# Reading the interface of a nanobody with a PepSY-like protein

The target is a beta-lactamase-inhibitor-like PepSY-like domain-containing protein from Chitinophagaceae, possibly just one domain of it: MKKLLIATGITVVVLTGCVYSQQSAHALATANVKSNANATSEAAVRSLKSKSDYLNDINVRAMRDFVGRYGDAENVKWHNTNSSFIAVFFRDSVQHRVVYTSRGDLNFIMKYYEEKRMARNIRAQVKSTYYDYKIYVIQEIEMPDRPAVYIIHLQGEKDWKKVRVCQGEMDVLEEFKKG

The starting binder is a 126-residue nanobody: DVQLVESGGGLVQAGGSLRLSCAASGFTSPYELDYWGRQAPGKGREWVSGIDYSGSLIAYASSVKGRFTISRDNAKNTLYLQMNNLKPEDTALYYCVKELYRRSPGTSSVTSKEYWGQGTQVTVSS

Predicted complex (target, then binder):
């Protein structure tokens, strides 16, 4: 008798954020200061809600924040789960995933892009140590009032690495040899 | 209750082609980065190719670029790997991985869960 085993393994990796300073939190909050709600914001939200009649259960609160951040984004797809509202769109060779809590507050933003879109200073830091590695993809994680975290996928001649960069600190999260 | 089932492996002559599939079920949210990995006997894991949810951002390991094509069908929640011009060094157990990122609001941490299946064997004879 041949038993077909359909098993899903789970590996949990903690992508820890950097140590968060009060000064960094203030700078991020200042850079992201939103205007108070006004008539323009309400009109824009009503317009998006009208266009999204096919996207049932989109949280109005999340839509207001999204319009304020990405009002000109095109081809936005919304996903509604029991715990999240997630906007997905592609712009300037960067995949954006904007994750809102079930209450409509911004939770975090994920960005996916290739080396050509890396911030120059982050690329320089990675290449200073891993100059012989190819950078395949970067995952950038942005959280409210926290420094950005960069997860860089590197392939060397003999190995592969997943590296985290945040506030100038660089750590290897995962690696294996290619054989 | 999340399940990933790879299929499409088998025995093939060098120069041949195979198409692998990874069917997913039990997922309650879109997964962010999907990839194929492989592991040959006595060797470490190798990252082969990855694709984002939209299908717009695709990457390949240098060893397979130009020969393999990753794709996805979000309506079927299925990931594919078309493998052409297969070589004996492509012999391995091929598995799919799906990542989901989560954050408890207000924390400084994001975590990923990686879900993977049992894999499907690809054997390329010379």
């Amino acid at each position: 008798m041949k038993k077909l085993l359909i098993a899903t393994g789970i590996t949990v990796v903690v992508l820890t954020g950097c140590v968060y300073s009060q000064q960094s939190a203030h700078a991020l909050a200042t850079a992201n200061v939103k205007s108070n709600a006004n008539a323009t914001s309400e009109a824009a939200v009503r317009s998006l809600k009208s266009k999204s009649d096919y996207l049932n259960d989109i949280n109005v609160r999340a839509m207001r924040d999204f319009v304020g951040r990405y009002g000109d984004a095109e081809n936005v797809k919304w996903h509604n789960t029991n715990s999240s509202f997630i906007a997905v769109f592609f712009r300037d060779s960067v995949q954006h995933r904007v994750v809102y809590t079930s209450r409509g507050d911004l939770n975090f933003i994920m960005k996916y892009y290739e080396e050509k879109r890396m911030a120059r200073n982050i690329r320089a830091q990675v290449k200073s140590t891993y100059y012989d590695y190819k950078i395949y993809v970067i995952q950038e994680i942005e959280m409210p009032d926290r420094p950005a975290v960069y997860i860089i996928h590197l392939q060397g001649e003999k190995d592969w690495k997943k590296v985290r960069v945040c506030q100038g600190e660089m750590d290897v999260l995962e690696e294996f040899k290619k054989g | 209750d999340v399940q990933l089932v790879e299929s499409g492996g088998g025995l093939v002559q060098a120069g041949g082609s195979l198409r692998l599939s990874c069917a997913a079920s039990g997922f309650t949210s879109p997964y962010e980065l999907d990839y194929w990995g492989r592991q040959a006997p006595g060797k470490g894991r190798e990252w082969v190719s990855g694709i984002d949810y939209s299908g717009s951002l695709i990457a390949y390991a240098s060893s397979v670029k130009g020969r393999f094509t990753i794709s996805r069908d979000n309506a079927k929640n299925t990931l594919y790997l078309q493998m052409n011009n297969l070589k004996p060094e492509d012999t391995a157990l091929y598995y799919c991985v799906k990542e989901l990122y989560r954050r408890s609001p207000g924390t400084s941490s994001v975590t990923s869960k990686e879900y993977w299946g049992q894999g499907t064997q690809v054997t390329v004879s010379s």

The site is mostly beta strand, mixing hydrophobic and polar side chains. At the start, CDR1 lies near target Ile86 and Arg97, CDR2 near Phe90, Gln95 and Tyr136, and CDR3 runs along the target's N-terminal segment and reaches Asn107 and Arg146. Numbering is sequential along each chain and follows no antibody scheme. All structures and outcomes here are computed, and none has been confirmed by experiment.

## CDR2 and the middle of CDR3

Problem: What does S56Q/T107S, spanning CDR2 and CDR3, do to the starting design?

Solution: Predicted affinity increases, and this candidate becomes the current lead. Binder Gln56 packs on target Phe90 as serine did, perhaps covering more of the ring. Binder Ser107, like threonine, only grazes target Met143 and Arg146, while binder Val110 gains contact with target Phe108. Neither edit can be credited alone.

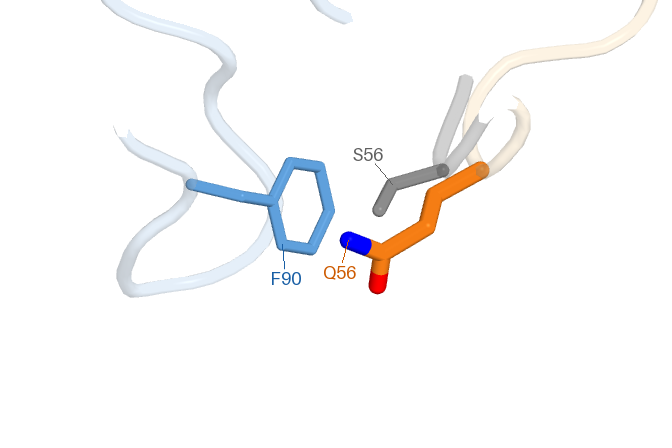
S56Q beside target Phe90, with the old side chain gray, the new one orange and target residues blue. Throughout, dashed lines are the polar contacts of just the one model drawn; the discussion ignores those that don't recur across predictions.

Problem: What follows from trimming the same CDR3 position further, with S107G?

Solution: The calculation strongly disfavors it, and no reliable pose emerges. Binder Ser107 hardly touches the target, so lost contacts explain little. Glycine may make the loop too flexible to hold its shape.

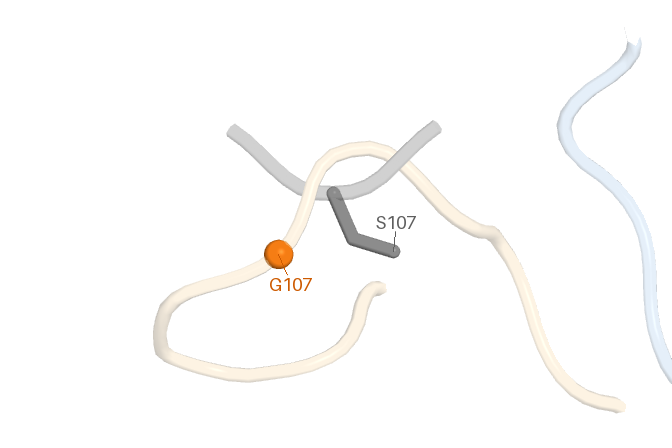
S107G, with no target residue near enough to draw.

Problem: How does L57W/S108T, enlarging one residue each in CDR2 and CDR3, fare?

Solution: It is predicted to be deleterious. Binder Trp57 trades leucine's contacts with target Tyr112 and Glu114 for Val137. Binder Thr108 packs against target Arg146, but binder Gly106 loses its backbone hydrogen bond to that arginine. The new contacts may not repay the old.

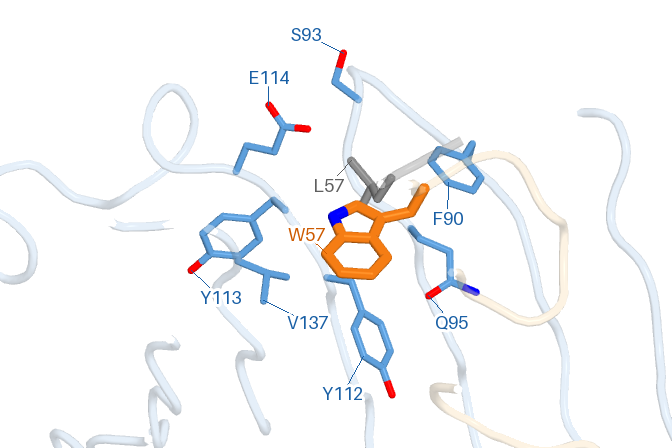
L57W among target residues including Tyr112, Glu114 and Val137.

Problem: What happens when R103P/P105Y gives CDR3 a proline at a different position?

Solution: The pair is predicted to be severely damaging, leaving no dependable pose. In the current lead, binder Arg103 hydrogen-bonds to target Asn107 and packs on Phe108 and Met143, while binder Pro105 rests on target Thr101. Proline cannot donate hydrogen bonds, and both edits alter the loop's backbone preferences, so either could be responsible.

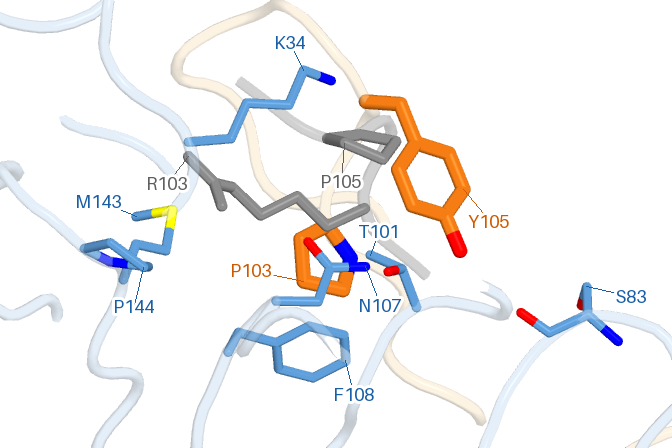
R103P/P105Y laid onto the earlier design's pose, near target Thr101, Asn107, Phe108 and Met143.

## Around CDR1 and binder Gly106

Problem: What comes of P30T/G106S, which puts hydroxyl groups into CDR1 and CDR3?

Solution: Predicted affinity decreases. Binder Pro30 packs on target His79 and makes a backbone hydrogen bond to Arg97, and binder Gly106 makes one to target Arg146. Neither replacement keeps a steady contact. The pose shifts, and new contacts with target His153 and Tyr136 apparently fail to compensate.

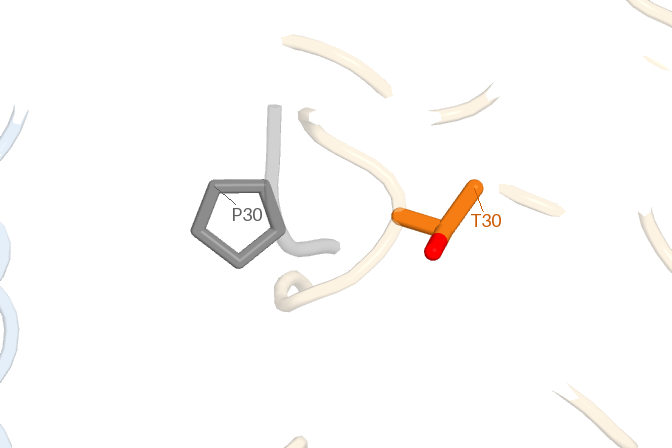
P30T, with the old binder laid onto the new pose and no target residue within drawing range.

Problem: How does an aromatic ring in CDR1, S29F, affect the current lead?

Solution: It is predicted to be neutral, so the current lead stays. Binder Ser29 only skims the target, whereas Phe29 packs on target His79. Binder Leu57 gains target Tyr113, but binder Trp116 loses its backbone bond to target Gly9. These changes may cancel.

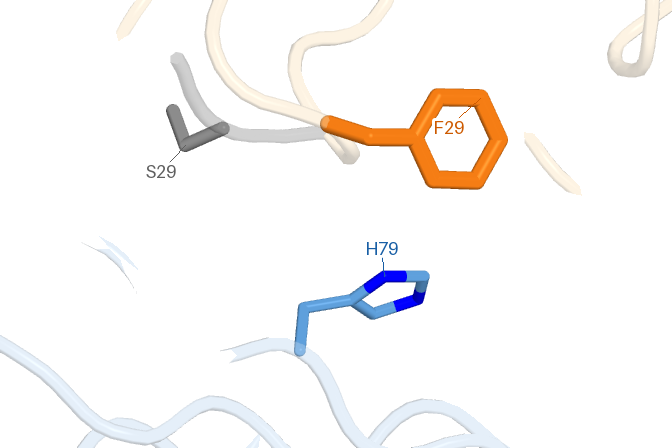
S29F beside target His79, with the old binder laid onto the new pose.

Problem: What does D52G/G106L do, removing a side chain in CDR2 and adding one in CDR3?

Solution: The calculation disfavors it. Binder position 52 loses its faint contact with target Gln95, and position 106 again loses its bond to target Arg146. The pose moves, shedding contacts with target Tyr112, Glu114 and Lys178. The turn at 106 may need glycine's backbone freedom, though that edit is not isolated.

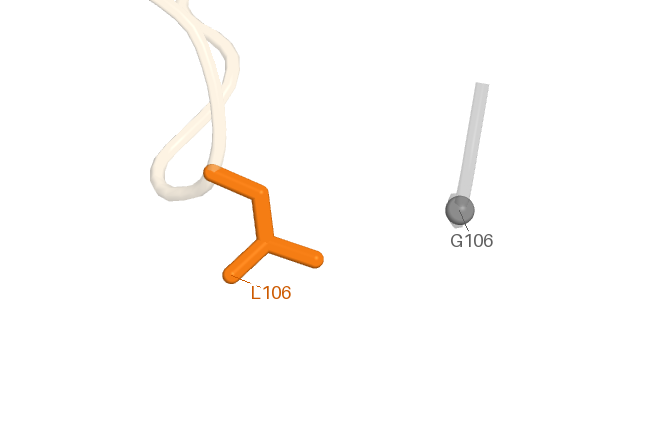
G106L, with the old binder laid onto the new pose and no target residue close enough to show.

## The far end of CDR3

Problem: What is the effect of S112Y/K113N, at adjacent positions late in CDR3?

Solution: It is predicted to be beneficial, and the current lead now carries both edits. Binder Tyr112 pairs its backbone with target Val13, where serine paired with Val14. It also packs on Val13 and hydrogen-bonds to target Glu174. Binder Asn113 touches target Ile10 in place of lysine's Thr11 and Val13. Tyrosine plausibly suits this mixed surface by offering both a ring and a hydroxyl, but asparagine may contribute too.

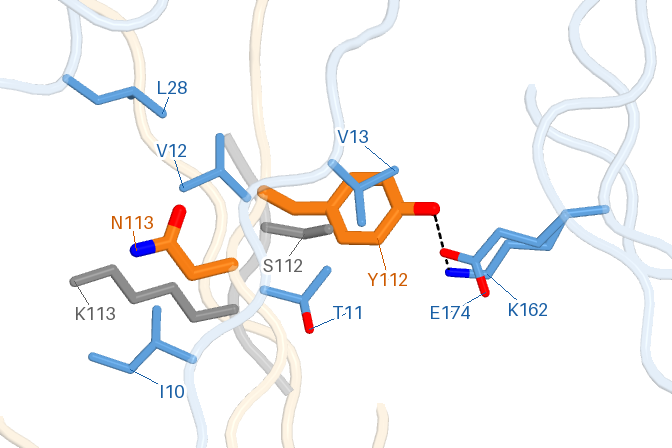
S112Y/K113N with target residues including Ile10, Thr11, Val13, Lys162 and Glu174.

## Across the three loops

Problem: What happens when F27T takes a ring out of CDR1?

Solution: The edit is predicted to be tolerated, with essentially no change, and is not kept. Neither residue contacts the target steadily. Elsewhere, contacts with target Gln95 and Thr16 appear and one with Tyr113 disappears.

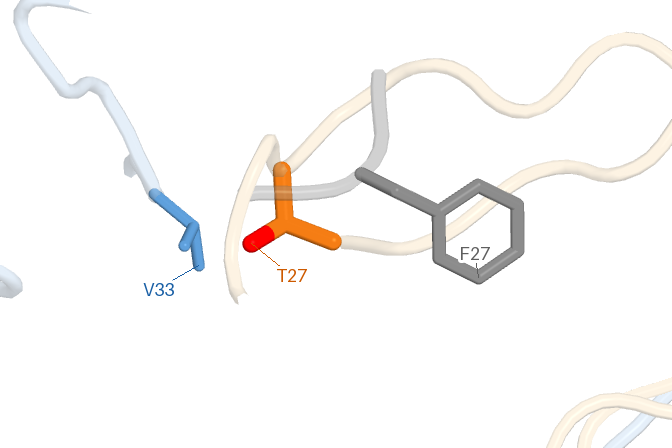
F27T near target Val33.

Problem: How does E32L/G106W, adding hydrophobic side chains to CDR1 and CDR3, fare?

Solution: The calculation disfavors it heavily and finds no trustworthy pose. Leucine cannot reproduce the salt bridge from binder Glu32 to target Arg97, and tryptophan may distort the turn that bonds to target Arg146. Every Gly106 replacement has now fared worse, though always alongside another edit.

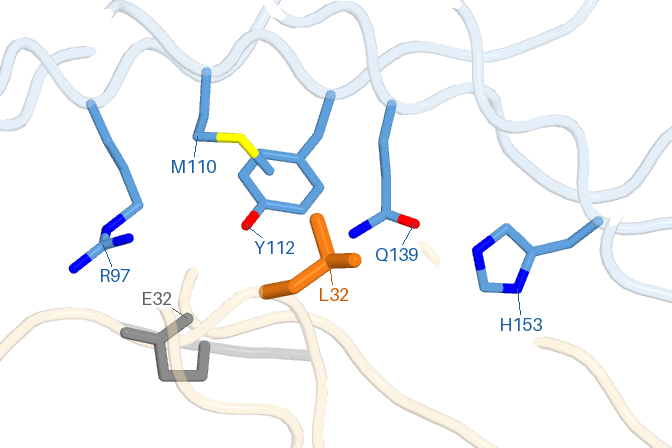
E32L laid onto the earlier design's pose, near target Arg97, Met110 and Tyr112.

Problem: What does A59V, a small enlargement in CDR2, do?

Solution: Predicted affinity increases, making this the current lead. Binder Ala59 touches only target Tyr136, while valine also reaches Glu114 and Val137, probably filling spare room. The pose shifts, bringing binder Tyr31, Leu33 and Tyr35 against target Ile86, Tyr112 and His153, respectively. Some contacts go, including one with target Lys178, so the gain may reflect the whole rearrangement.

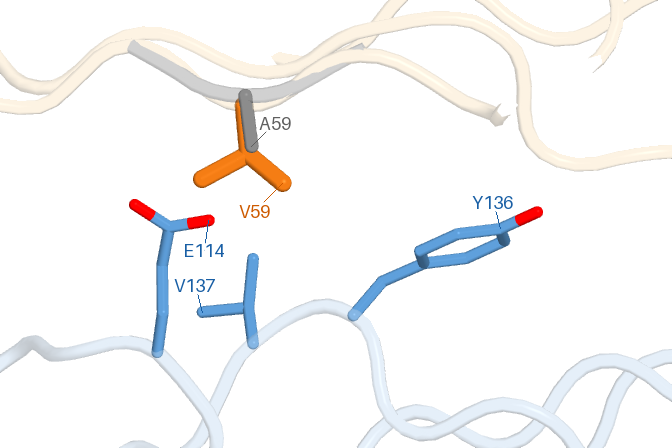
A59V with target Glu114, Tyr136 and Val137, the old binder laid onto the new pose.

Problem: What follows from Q56F/S108K, a ring in CDR2 and a positive charge in CDR3?

Solution: Predicted affinity decreases sharply. Binder Phe56 still packs on target Phe90, while binder Lys108 lies against target Arg146, where like charges may repel. The pose shifts, and binder Tyr31 and Tyr35 lose packing. Both larger residues tried at 108 meet Arg146 and belong to disfavored candidates, although neither is tested alone.

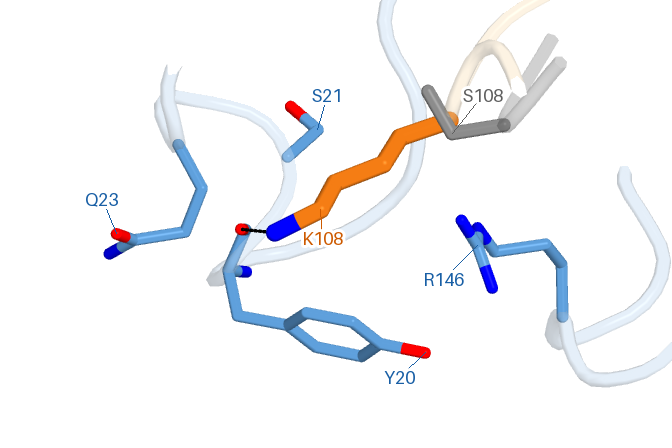
S108K near target Tyr20, Ser21, Gln23 and Arg146, with the old binder laid onto the new pose.

## The tyrosines of CDR1 and CDR3

Problem: What comes of replacing two CDR1 tyrosines with Y31H/Y35G?

Solution: The pair is predicted to be deleterious. Binder Tyr31 packs on target Ile86 and Arg97, whereas histidine just brushes Arg97. Binder Tyr35 hydrogen-bonds to target Gln139 and His153 and packs on His153 and Trp160, all of which glycine forfeits. Peripheral gains at target Lys178 and Gly179 seem insufficient.

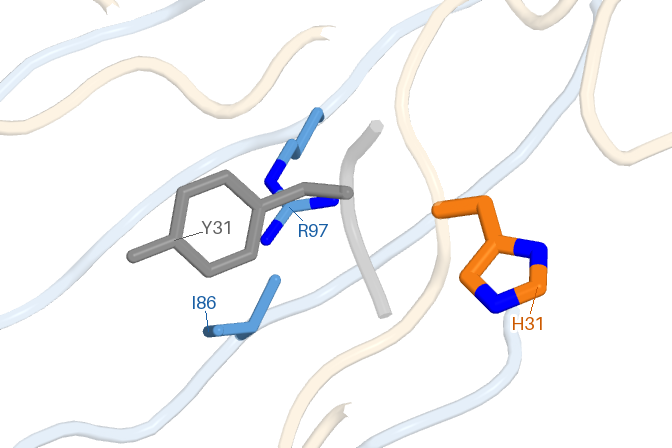
Y31H beside target Ile86 and Arg97.

Problem: How does S109R/Y112S, which returns binder position 112 to serine, fare?

Solution: It is predicted to be highly damaging. In the current lead, binder Tyr112 pairs with the backbone of target Val14, packs on Val14, Thr16, Ile151 and Lys162, and hydrogen-bonds to Lys162 and Glu174. Serine keeps none of this. Binder Arg109 finds target Val14, and the pose shifts. Losing tyrosine is a plausible cause, but arginine may share the blame.

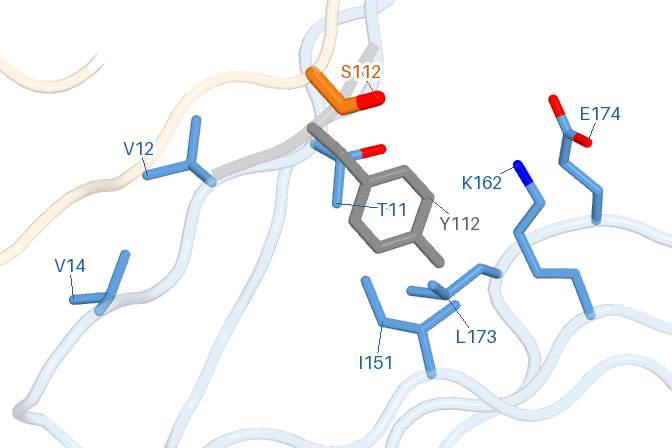
Y112S among target residues including Val14, Ile151, Lys162 and Glu174.

Problem: What does Y35N, a smaller polar residue in CDR1, do on its own?

Solution: The calculation disfavors it. Binder Asn35 makes no lasting target contact, and binder Val59 and Ala61 lose their packing on target Tyr136. Together with the glycine candidate, this suggests that position 35 needs tyrosine's reach and ring, and that polarity alone is insufficient.

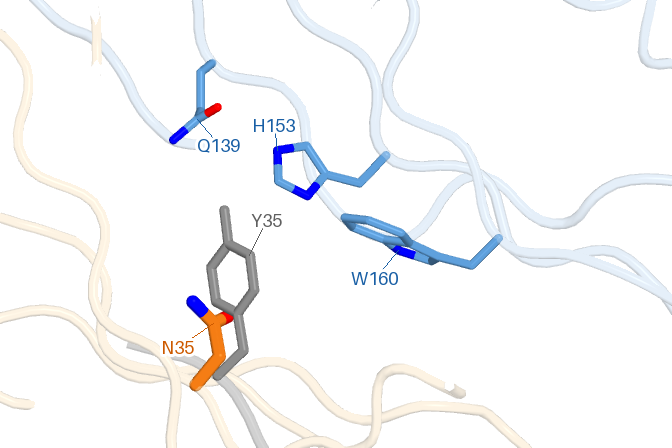
Y35N with target Gln139, His153 and Trp160.

## The whole interface

The best design overall carries S56Q/A59V/T107S/S112Y/K113N, has a confidently modelled interface and is predicted to bind far better than the start: DVQLVESGGGLVQAGGSLRLSCAASGFTSPYELDYWGRQAPGKGREWVSGIDYSGQLIVYASSVKGRFTISRDNAKNTLYLQMNNLKPEDTALYYCVKELYRRSPGSSSVTYNEYWGQGTQVTVSS

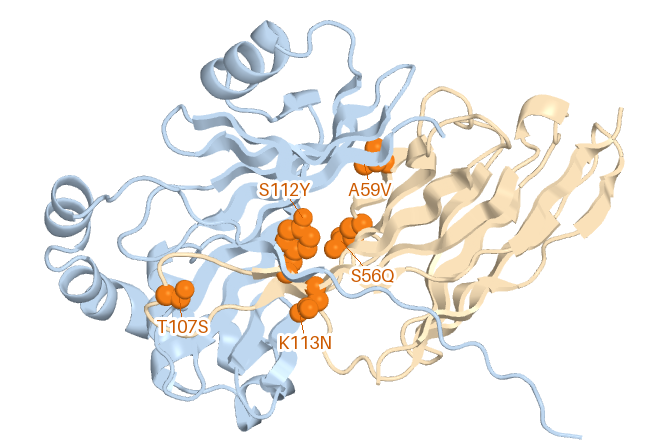
The final complex, with the target pale blue, the binder pale orange and side chains that differ from the start as orange spheres.

What does this target want from a binder? The predictions favor side chains that combine packing with hydrogen bonding: binder Tyr35 against target Gln139, His153 and Trp160, and binder Tyr112 against target Val14, Ile151, Lys162 and Glu174. They also favor a compact hydrophobic residue, valine, at binder position 59 beside target Tyr136 and Val137. Single edits support positions 35 and 59, while the case for 112 rests on pairs.

The favored design also pairs CDR3's backbone with the target's N-terminal strand. It keeps binder Tyr31 on target Ile86 and Arg97, binder Gln56 and Leu57 on target Phe90, and binder Arg103 on target Asn107.

The calculations argue against glycine at binder position 107 and against shrinking Tyr35. With less certainty, because the edits come in pairs, they discourage replacing binder Gly106, enlarging Ser108 beside target Arg146, or disturbing Arg103 and Pro105. The edits tried at binder positions 27 and 29 offer no predicted gain.